Side-chain swaps in a minibinder against a Bosea anti-sigma factor

The target is an anti-sigma factor from an unclassified Bosea, possibly just one domain of the protein.

Target sequence: MTGSARDTLLARDLLSAHLRSLQQESPIQVASSDAHTVKPWFAGKVDFSPEVRDLAAQGYPLLGGRLDTIAGRRVGVLVYKRRLHLINVFAWASDAPDTAPALTKRNGYNLLSWTRGGVVYTAVSDLDGDELKQLSQML

Its binding site takes in helix residues L19, L22 and Q23, strand residues L63, K81, H85, L86 and Y109, and loop residues R83, L84, N107, G108 and D126. The binder is an 86-residue miniprotein.

Starting binder: MLSEENRRLLRRFRRLQRRAKAKYPGVRVSYRLVGPDDPLGDGYPGVVIHPLNLFEVAPEFREEFEEIRRALDRRYEEFERARRAR

A model of the two together, with the target as the first chain:
Amino acid sequence: MTGSARDTLLARDLLSAHLRSLQQESPIQVASSDAHTVKPWFAGKVDFSPEVRDLAAQGYPLLGGRLDTIAGRRVGVLVYKRRLHLINVFAWASDAPDTAPALTKRNGYNLLSWTRGGVVYTAVSDLDGDELKQLSQML
Amino acid sequence: MLSEENRRLLRRFRRLQRRAKAKYPGVRVSYRLVGPDDPLGDGYPGVVIHPLNLFEVAPEFREEFEEIRRALDRRYEEFERARRAR
């Protein structure tokens, strides 16, 4: 399977997880805007330490975190909001080098992926792509 | 407690939903009420609409859906401005 085909399947799985979270009672398992609560909650649950920041002053409040499964692997999810748009930032460990954010669009949703410090992040939302990039720059 | 404008926008959305489902039975498009206990709303009583597969299955409804979503976003922004001015 080519890298492009693998990326397409990954994007489909990420979007599906995002859509499920929109239809569930709660998109979070730890409810806190405090990064000092959310970051250590991931300890022992995932094999990396995600960057977690409360960005409410910048218009991107942190709602909390959760665990999810993407392509059969356990991932961490940081849950933000911008206005009434939910933003799921999926995170997992990777050996890949750091990359700049790359935007893809699928079915009216934006998926923004970047790798930083051994962690792959993908933000998924129907929020405008430029506003989603602003979030990635502040994390 | 939705505002009259938000109730009007929800009625407009539900008409779109019915028309889309009548023409494309497999279409999935939804809404959610956000209330005081919903962290997404942060005390704002509002409506969120979700395109799901609408843009793929019934693309002719995309522009009308986006018009409603933009109007709902403007209602939230008006609420936020009023809250900050207090």

All structures here are predictions, and every verdict on binding is calculated from them, not measured. Each step is compared with the reference, meaning the best design so far. Target residues are labelled as such, and the others belong to the binder.

1. V48M is predicted to stabilize the complex greatly. In the second strand, V48 touches target L84, while the longer, flexible methionine also reaches target K81. The gain plausibly comes from better coverage of the leucine and the lysine's hydrocarbon stem. Elsewhere, R32 gains hydrogen bonds to the backbone of target Q24 and E25, and L40 leaves target K81 and L84 for target P27. This design becomes the reference.

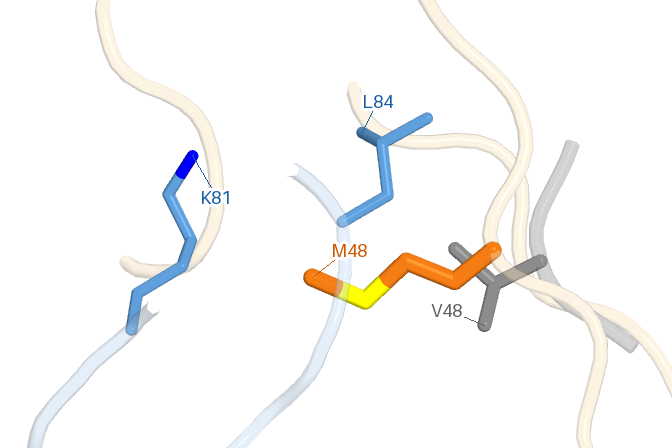
V48M beside target K81 and L84, with the old side chain in gray, the new one in orange and target residues in blue. Each close-up shows one of several predicted models, with close polar atoms joined by dashes; the text follows the consensus of the predictions, so the two can differ.

2. V47F + Y76R is computed to be strongly unfavorable, and the pair is dropped. In the reference, strand residue V47 only grazes target L84, while Y76 in the second helix lies against target R83 and L84. The variant has no reliable predicted binding mode. Arginine could be repelled by target R83, or phenylalanine could crowd the strand, but the two effects cannot be separated.

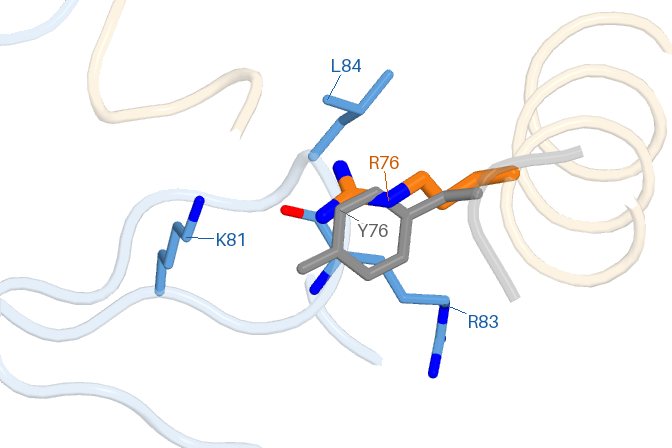
Position 76 in the Y76R swap, with target K81, R83 and L84.

3. R32M + I49N is predicted to destabilize the complex severely, so neither swap is kept. R32, in the first strand, hydrogen-bonds to the backbone of target Q24 and E25, and I49 has only marginal contact with target D126. The variant cannot be placed on the target with confidence. Methionine lacks arginine's hydrogen-bond donors, and asparagine generally suits a strand less well than isoleucine, so either might contribute.

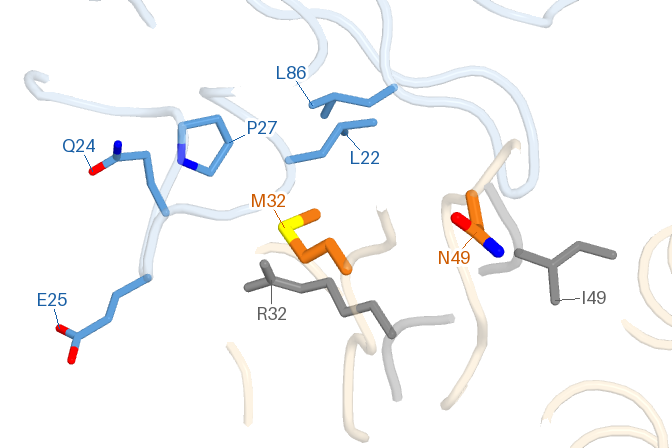
R32M + I49N, shown with target L22, Q24, E25, P27 and L86.

4. With R32L + E77D, predicted stability is about the same, and the reference stays. L32 gives up the hydrogen bonds to target Q24 and E25 and merely brushes target L22. In the second helix, D77 keeps the salt bridge that E77 makes with target R83. The arginine at 32 therefore looks dispensable, which casts some suspicion on I49N in step 3.

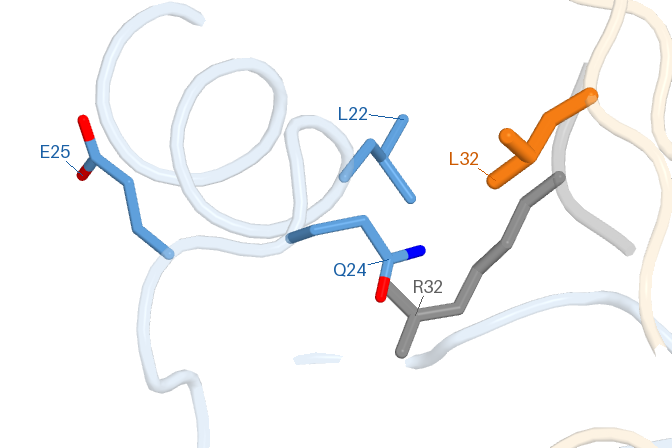
The R32L swap near target L22, Q24 and E25.

5. F55Y is computed to be neutral and is not adopted at this step. The loop phenylalanine rests against target G108, and tyrosine touches both target N107 and G108. The ring is preserved, and the added hydroxyl brings no evident benefit in this setting.

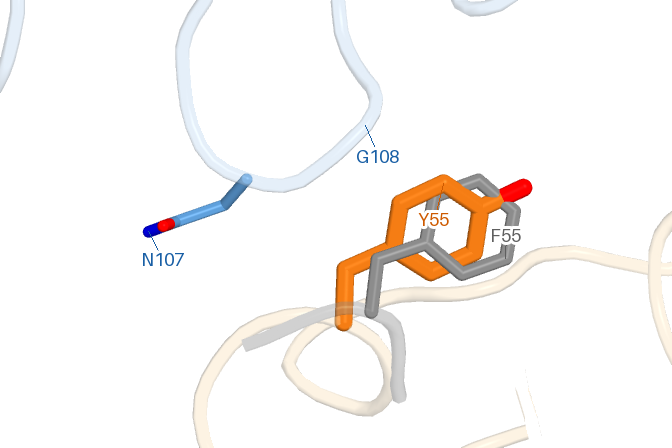
F55Y alongside target N107 and G108.

6. L40M is predicted to stabilize the complex. In the reference, this loop leucine contacts target P27 and L86. M40 lies along target K81, L84, H85 and L86 and restores a backbone hydrogen bond to target K81. An unbranched side chain may let the loop settle closer to this stretch. Y76 also gains a hydrogen bond to target K81, although D42 loses its salt bridge there and R32 loses its bonds to the target backbone. The reference now carries V48M + L40M.

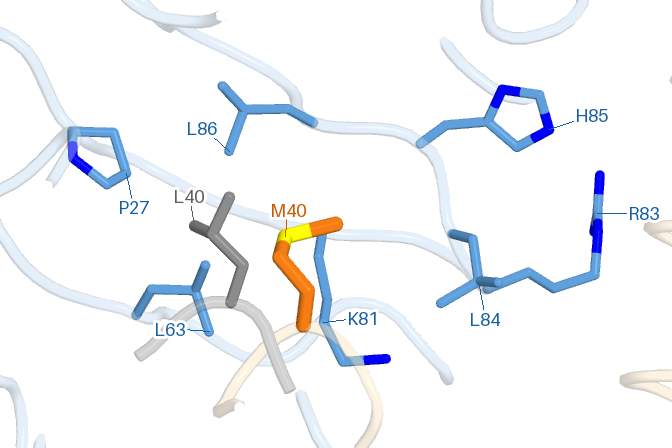
L40M among target P27, L63, K81, R83, L84, H85 and L86.

7. G46L comes out as strongly unfavorable in the computation and is discarded. G46, in the second strand, scarcely reaches target L84. Leucine makes real contact with it, but M40 loses its hold on target K81 and L84, including the backbone hydrogen bond, and shifts toward target P27. Glycine probably leaves room that the neighboring loop needs, so an added hydrophobic contact can be a net loss.

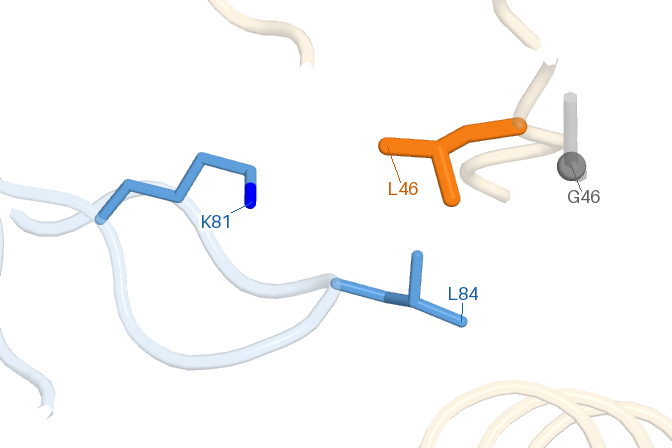
G46L with target K81 and L84.

8. G41S leaves predicted stability essentially unchanged, so G41 stays. Both glycine and serine sit at the fringe of target L84. The loop seems to accept a small side chain here without making use of it.

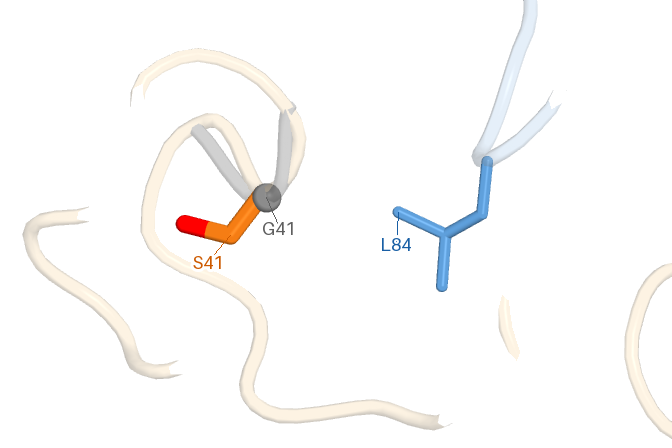
G41S next to target L84.

9. A large destabilization is predicted for R69Y, which is rejected. From the second helix, R69 leans against target H85 and forms a salt bridge with target D126. Tyrosine keeps the contact with target H85 and hydrogen-bonds both to it and to the backbone of target D126, but it has no positive charge. The likely lesson is that neutral hydrogen bonds do not replace this ion pair.

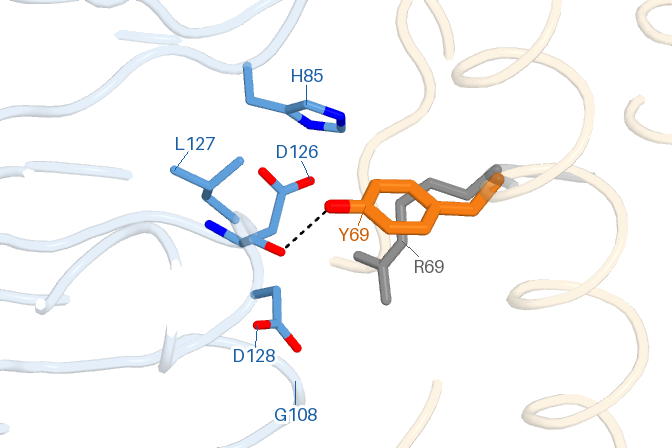
R69Y with target H85, G108, D126, L127 and D128.

10. D73F is computed to be highly unfavorable, and aspartate is retained. One helical turn from R69, D73 forms a salt bridge with target R83 and a hydrogen bond with target H85. Phenylalanine can make neither and is much bulkier, which may be why the variant has no dependable predicted arrangement on the target. This spot appears to call for a compact acidic group.

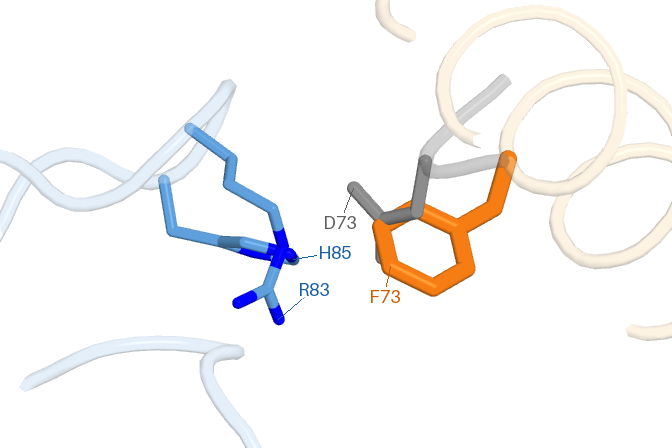
D73F beside target R83 and H85.

11. M40F + G46V is predicted to destabilize the complex substantially and is not carried forward. F40 keeps the backbone hydrogen bond to target K81, but its side chain contacts target P27, L63 and L86, giving up methionine's packing against target K81, L84 and H85. V46 presses against target L84, which glycine hardly reaches. Meanwhile Y44 loses target L84, and D73 loses its salt bridge to target R83. Crowding at 46 would fit step 7, but the rigid ring at 40 could also be responsible.

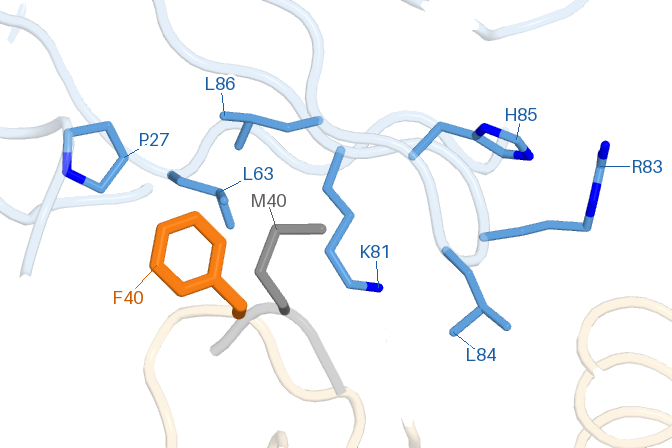
Position 40 in the M40F swap, with target P27, L63, K81, R83, L84, H85 and L86.

12. D42W is computed to be unfavorable, so the reference stands. The loop aspartate is only lightly in touch with target K81, whereas tryptophan lies against both target K81 and L84. M40 loses those same partners and its backbone hydrogen bond, moving toward target P27 and L63. Much as in step 7, a bulky newcomer seems to compete for a surface that is already well covered.

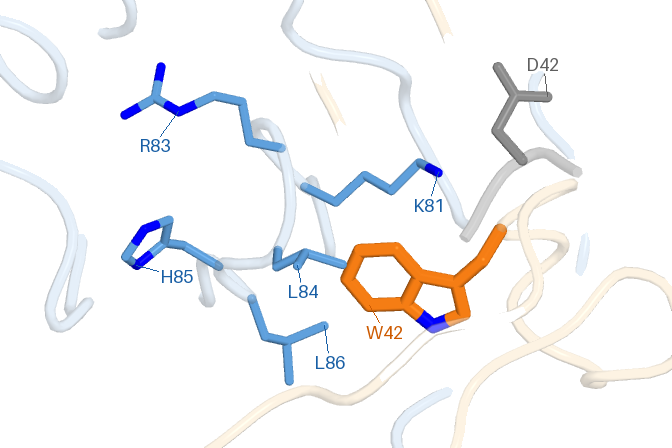
D42W with target K81, R83, L84, H85 and L86.

13. P51S + F55Y is predicted to stabilize the complex, and both swaps enter the reference. In the second strand, P51 rests against target Y109, while S51 makes a backbone hydrogen bond to it. L52 loses its own backbone bond to that residue and gains contact with target Q23. Y55 covers target N107 and G108, as F55 does. Serine has the backbone NH that proline lacks, which may improve strand pairing. The neutral step 5 also points toward P51S, but that was on an earlier reference, and the serine is never tested alone.

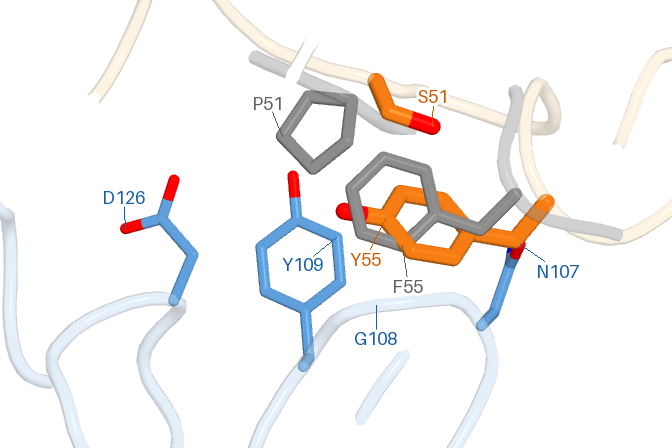
P51S + F55Y with target N107, G108, Y109 and D126.

14. For Y55L, the prediction is a destabilized complex, and tyrosine stays. Leucine touches the same target residues, N107 and G108, so the contacts alone do not explain the loss. A flat ring may cover the exposed backbone around a glycine better than a branched side chain does, which would also fit the similar showing of phenylalanine and tyrosine in step 5.

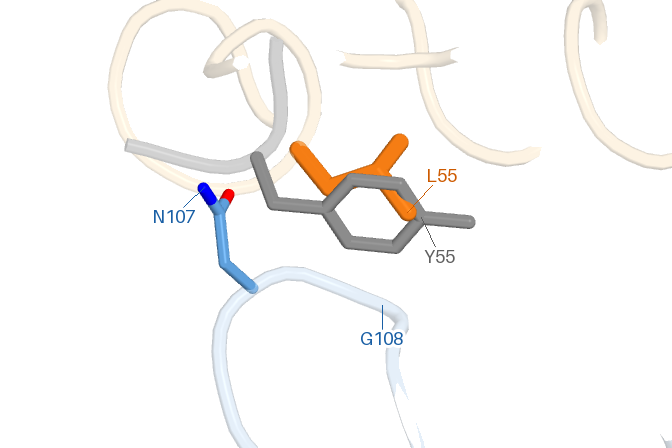
Y55L beside target N107 and G108.

15. V34I has no clear computed effect and is left out. In the first strand, valine sits against target L84, while the larger isoleucine only skims it. M40 loses its backbone hydrogen bond to target K81, and D73 gains one to the backbone of target L84. These small rearrangements may offset each other.

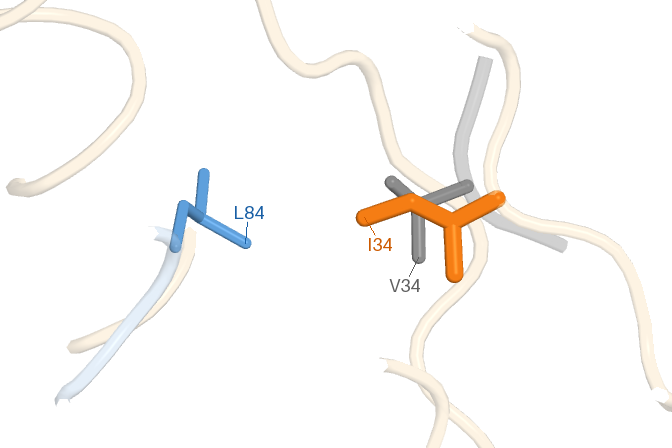
V34I near target L84.

16. V47I is predicted neither to stabilize nor to destabilize the complex, so V47 remains. Both side chains are beta-branched and suit a strand, and neither has more than glancing contact with target L84. The extra carbon apparently adds nothing to the interface.

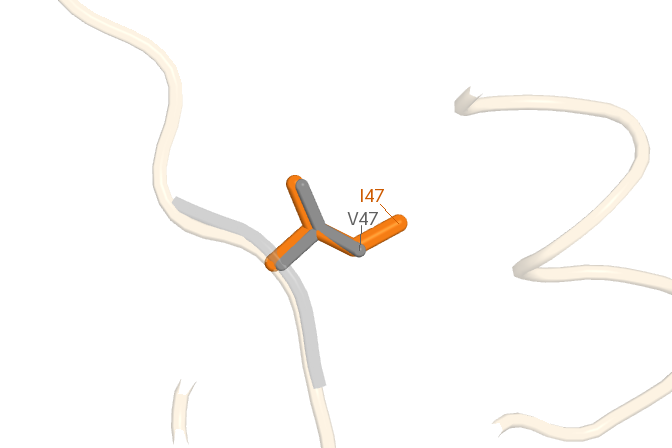
The V47I swap, with no target residue close enough to be drawn.

17. N53T is also computed to be neutral, leaving the reference as it is. The loop asparagine makes slight contact with target N107, and threonine has no persistent target partner. So marginal a contact seems to cost little when lost.

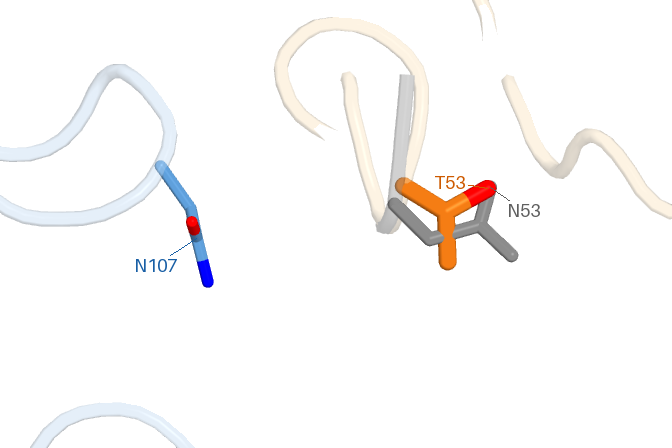
N53T near target N107.

18. P39A + M40L makes little difference to predicted stability, and the pair is not kept. P39 brushes target L63 and K81, while A39 brushes target S26 and L63. L40 trades methionine's contacts along target K81, L84, H85 and L86 for target P27. However, R32 regains its hydrogen bonds to the target backbone, and D42 regains its salt bridge with target K81. These may compensate, or P39A and the swaps from step 13 may change what the loop needs. Either way, the advantage of methionine in step 6 appears to depend on context.

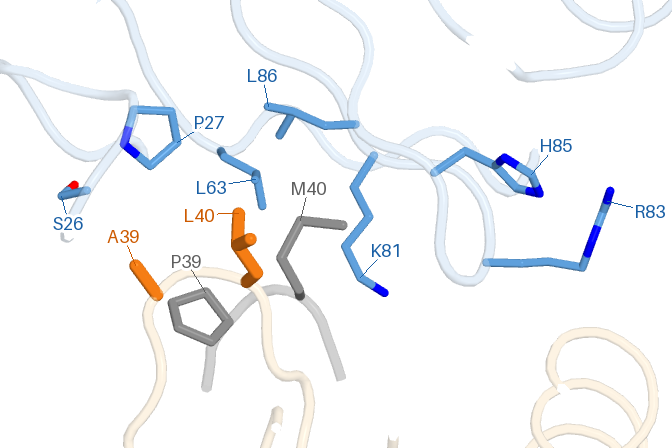
P39A + M40L with target S26, P27, L63, K81, R83, H85 and L86.

19. E56Y is computed to be neither favorable nor unfavorable, and E56 stays. The loop glutamate lies against target N107, whereas tyrosine hardly meets it. Neither the negative charge nor this contact appears important.

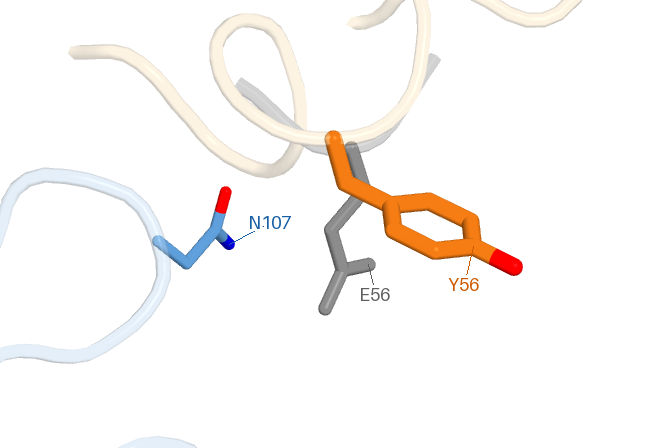
E56Y beside target N107.

The best design overall is the reference from step 13, carrying L40M + V48M + P51S + F55Y. It is predicted to form a much more stable complex than the starting binder, and its interface is modelled with confidence.

Final binder: MLSEENRRLLRRFRRLQRRAKAKYPGVRVSYRLVGPDDPMGDGYPGVMIHSLNLYEVAPEFREEFEEIRRALDRRYEEFERARRAR

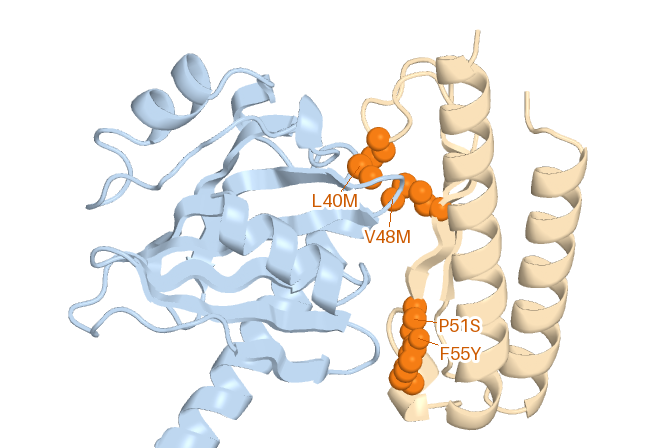
The whole final complex, with the target in pale blue, the binder in pale orange and the side chains that differ from the start as orange spheres.

The predictions favor flexible hydrophobic coverage around target K81, L84 and L86. Methionine at 48 gives the largest predicted gain, and methionine at 40 helps in at least one setting, with V34, Y44 and Y76 completing the surroundings of target L84. Extra bulk nearby is best avoided: leucine at 46 and tryptophan at 42 each gain contact but appear to displace M40.

Along the second helix, the predictions favor complementary charges: arginine at 69 for target D126, aspartate at 73 for target R83 and H85, and an acid at 77, also for target R83. Aromatic replacements at 69 or 73 are computed to be very costly.

At the other end of the site, the favored design has serine at 51 in a backbone hydrogen bond with target Y109, while H50 and L52 meet the target helix at L19, L22 and Q23. Over target N107 and G108, the predictions prefer an aromatic ring at 55 to leucine. Positions 41, 53 and 56 tolerate the swaps tried, as do 34 and 47 for isoleucine, but none of these brings a predicted gain.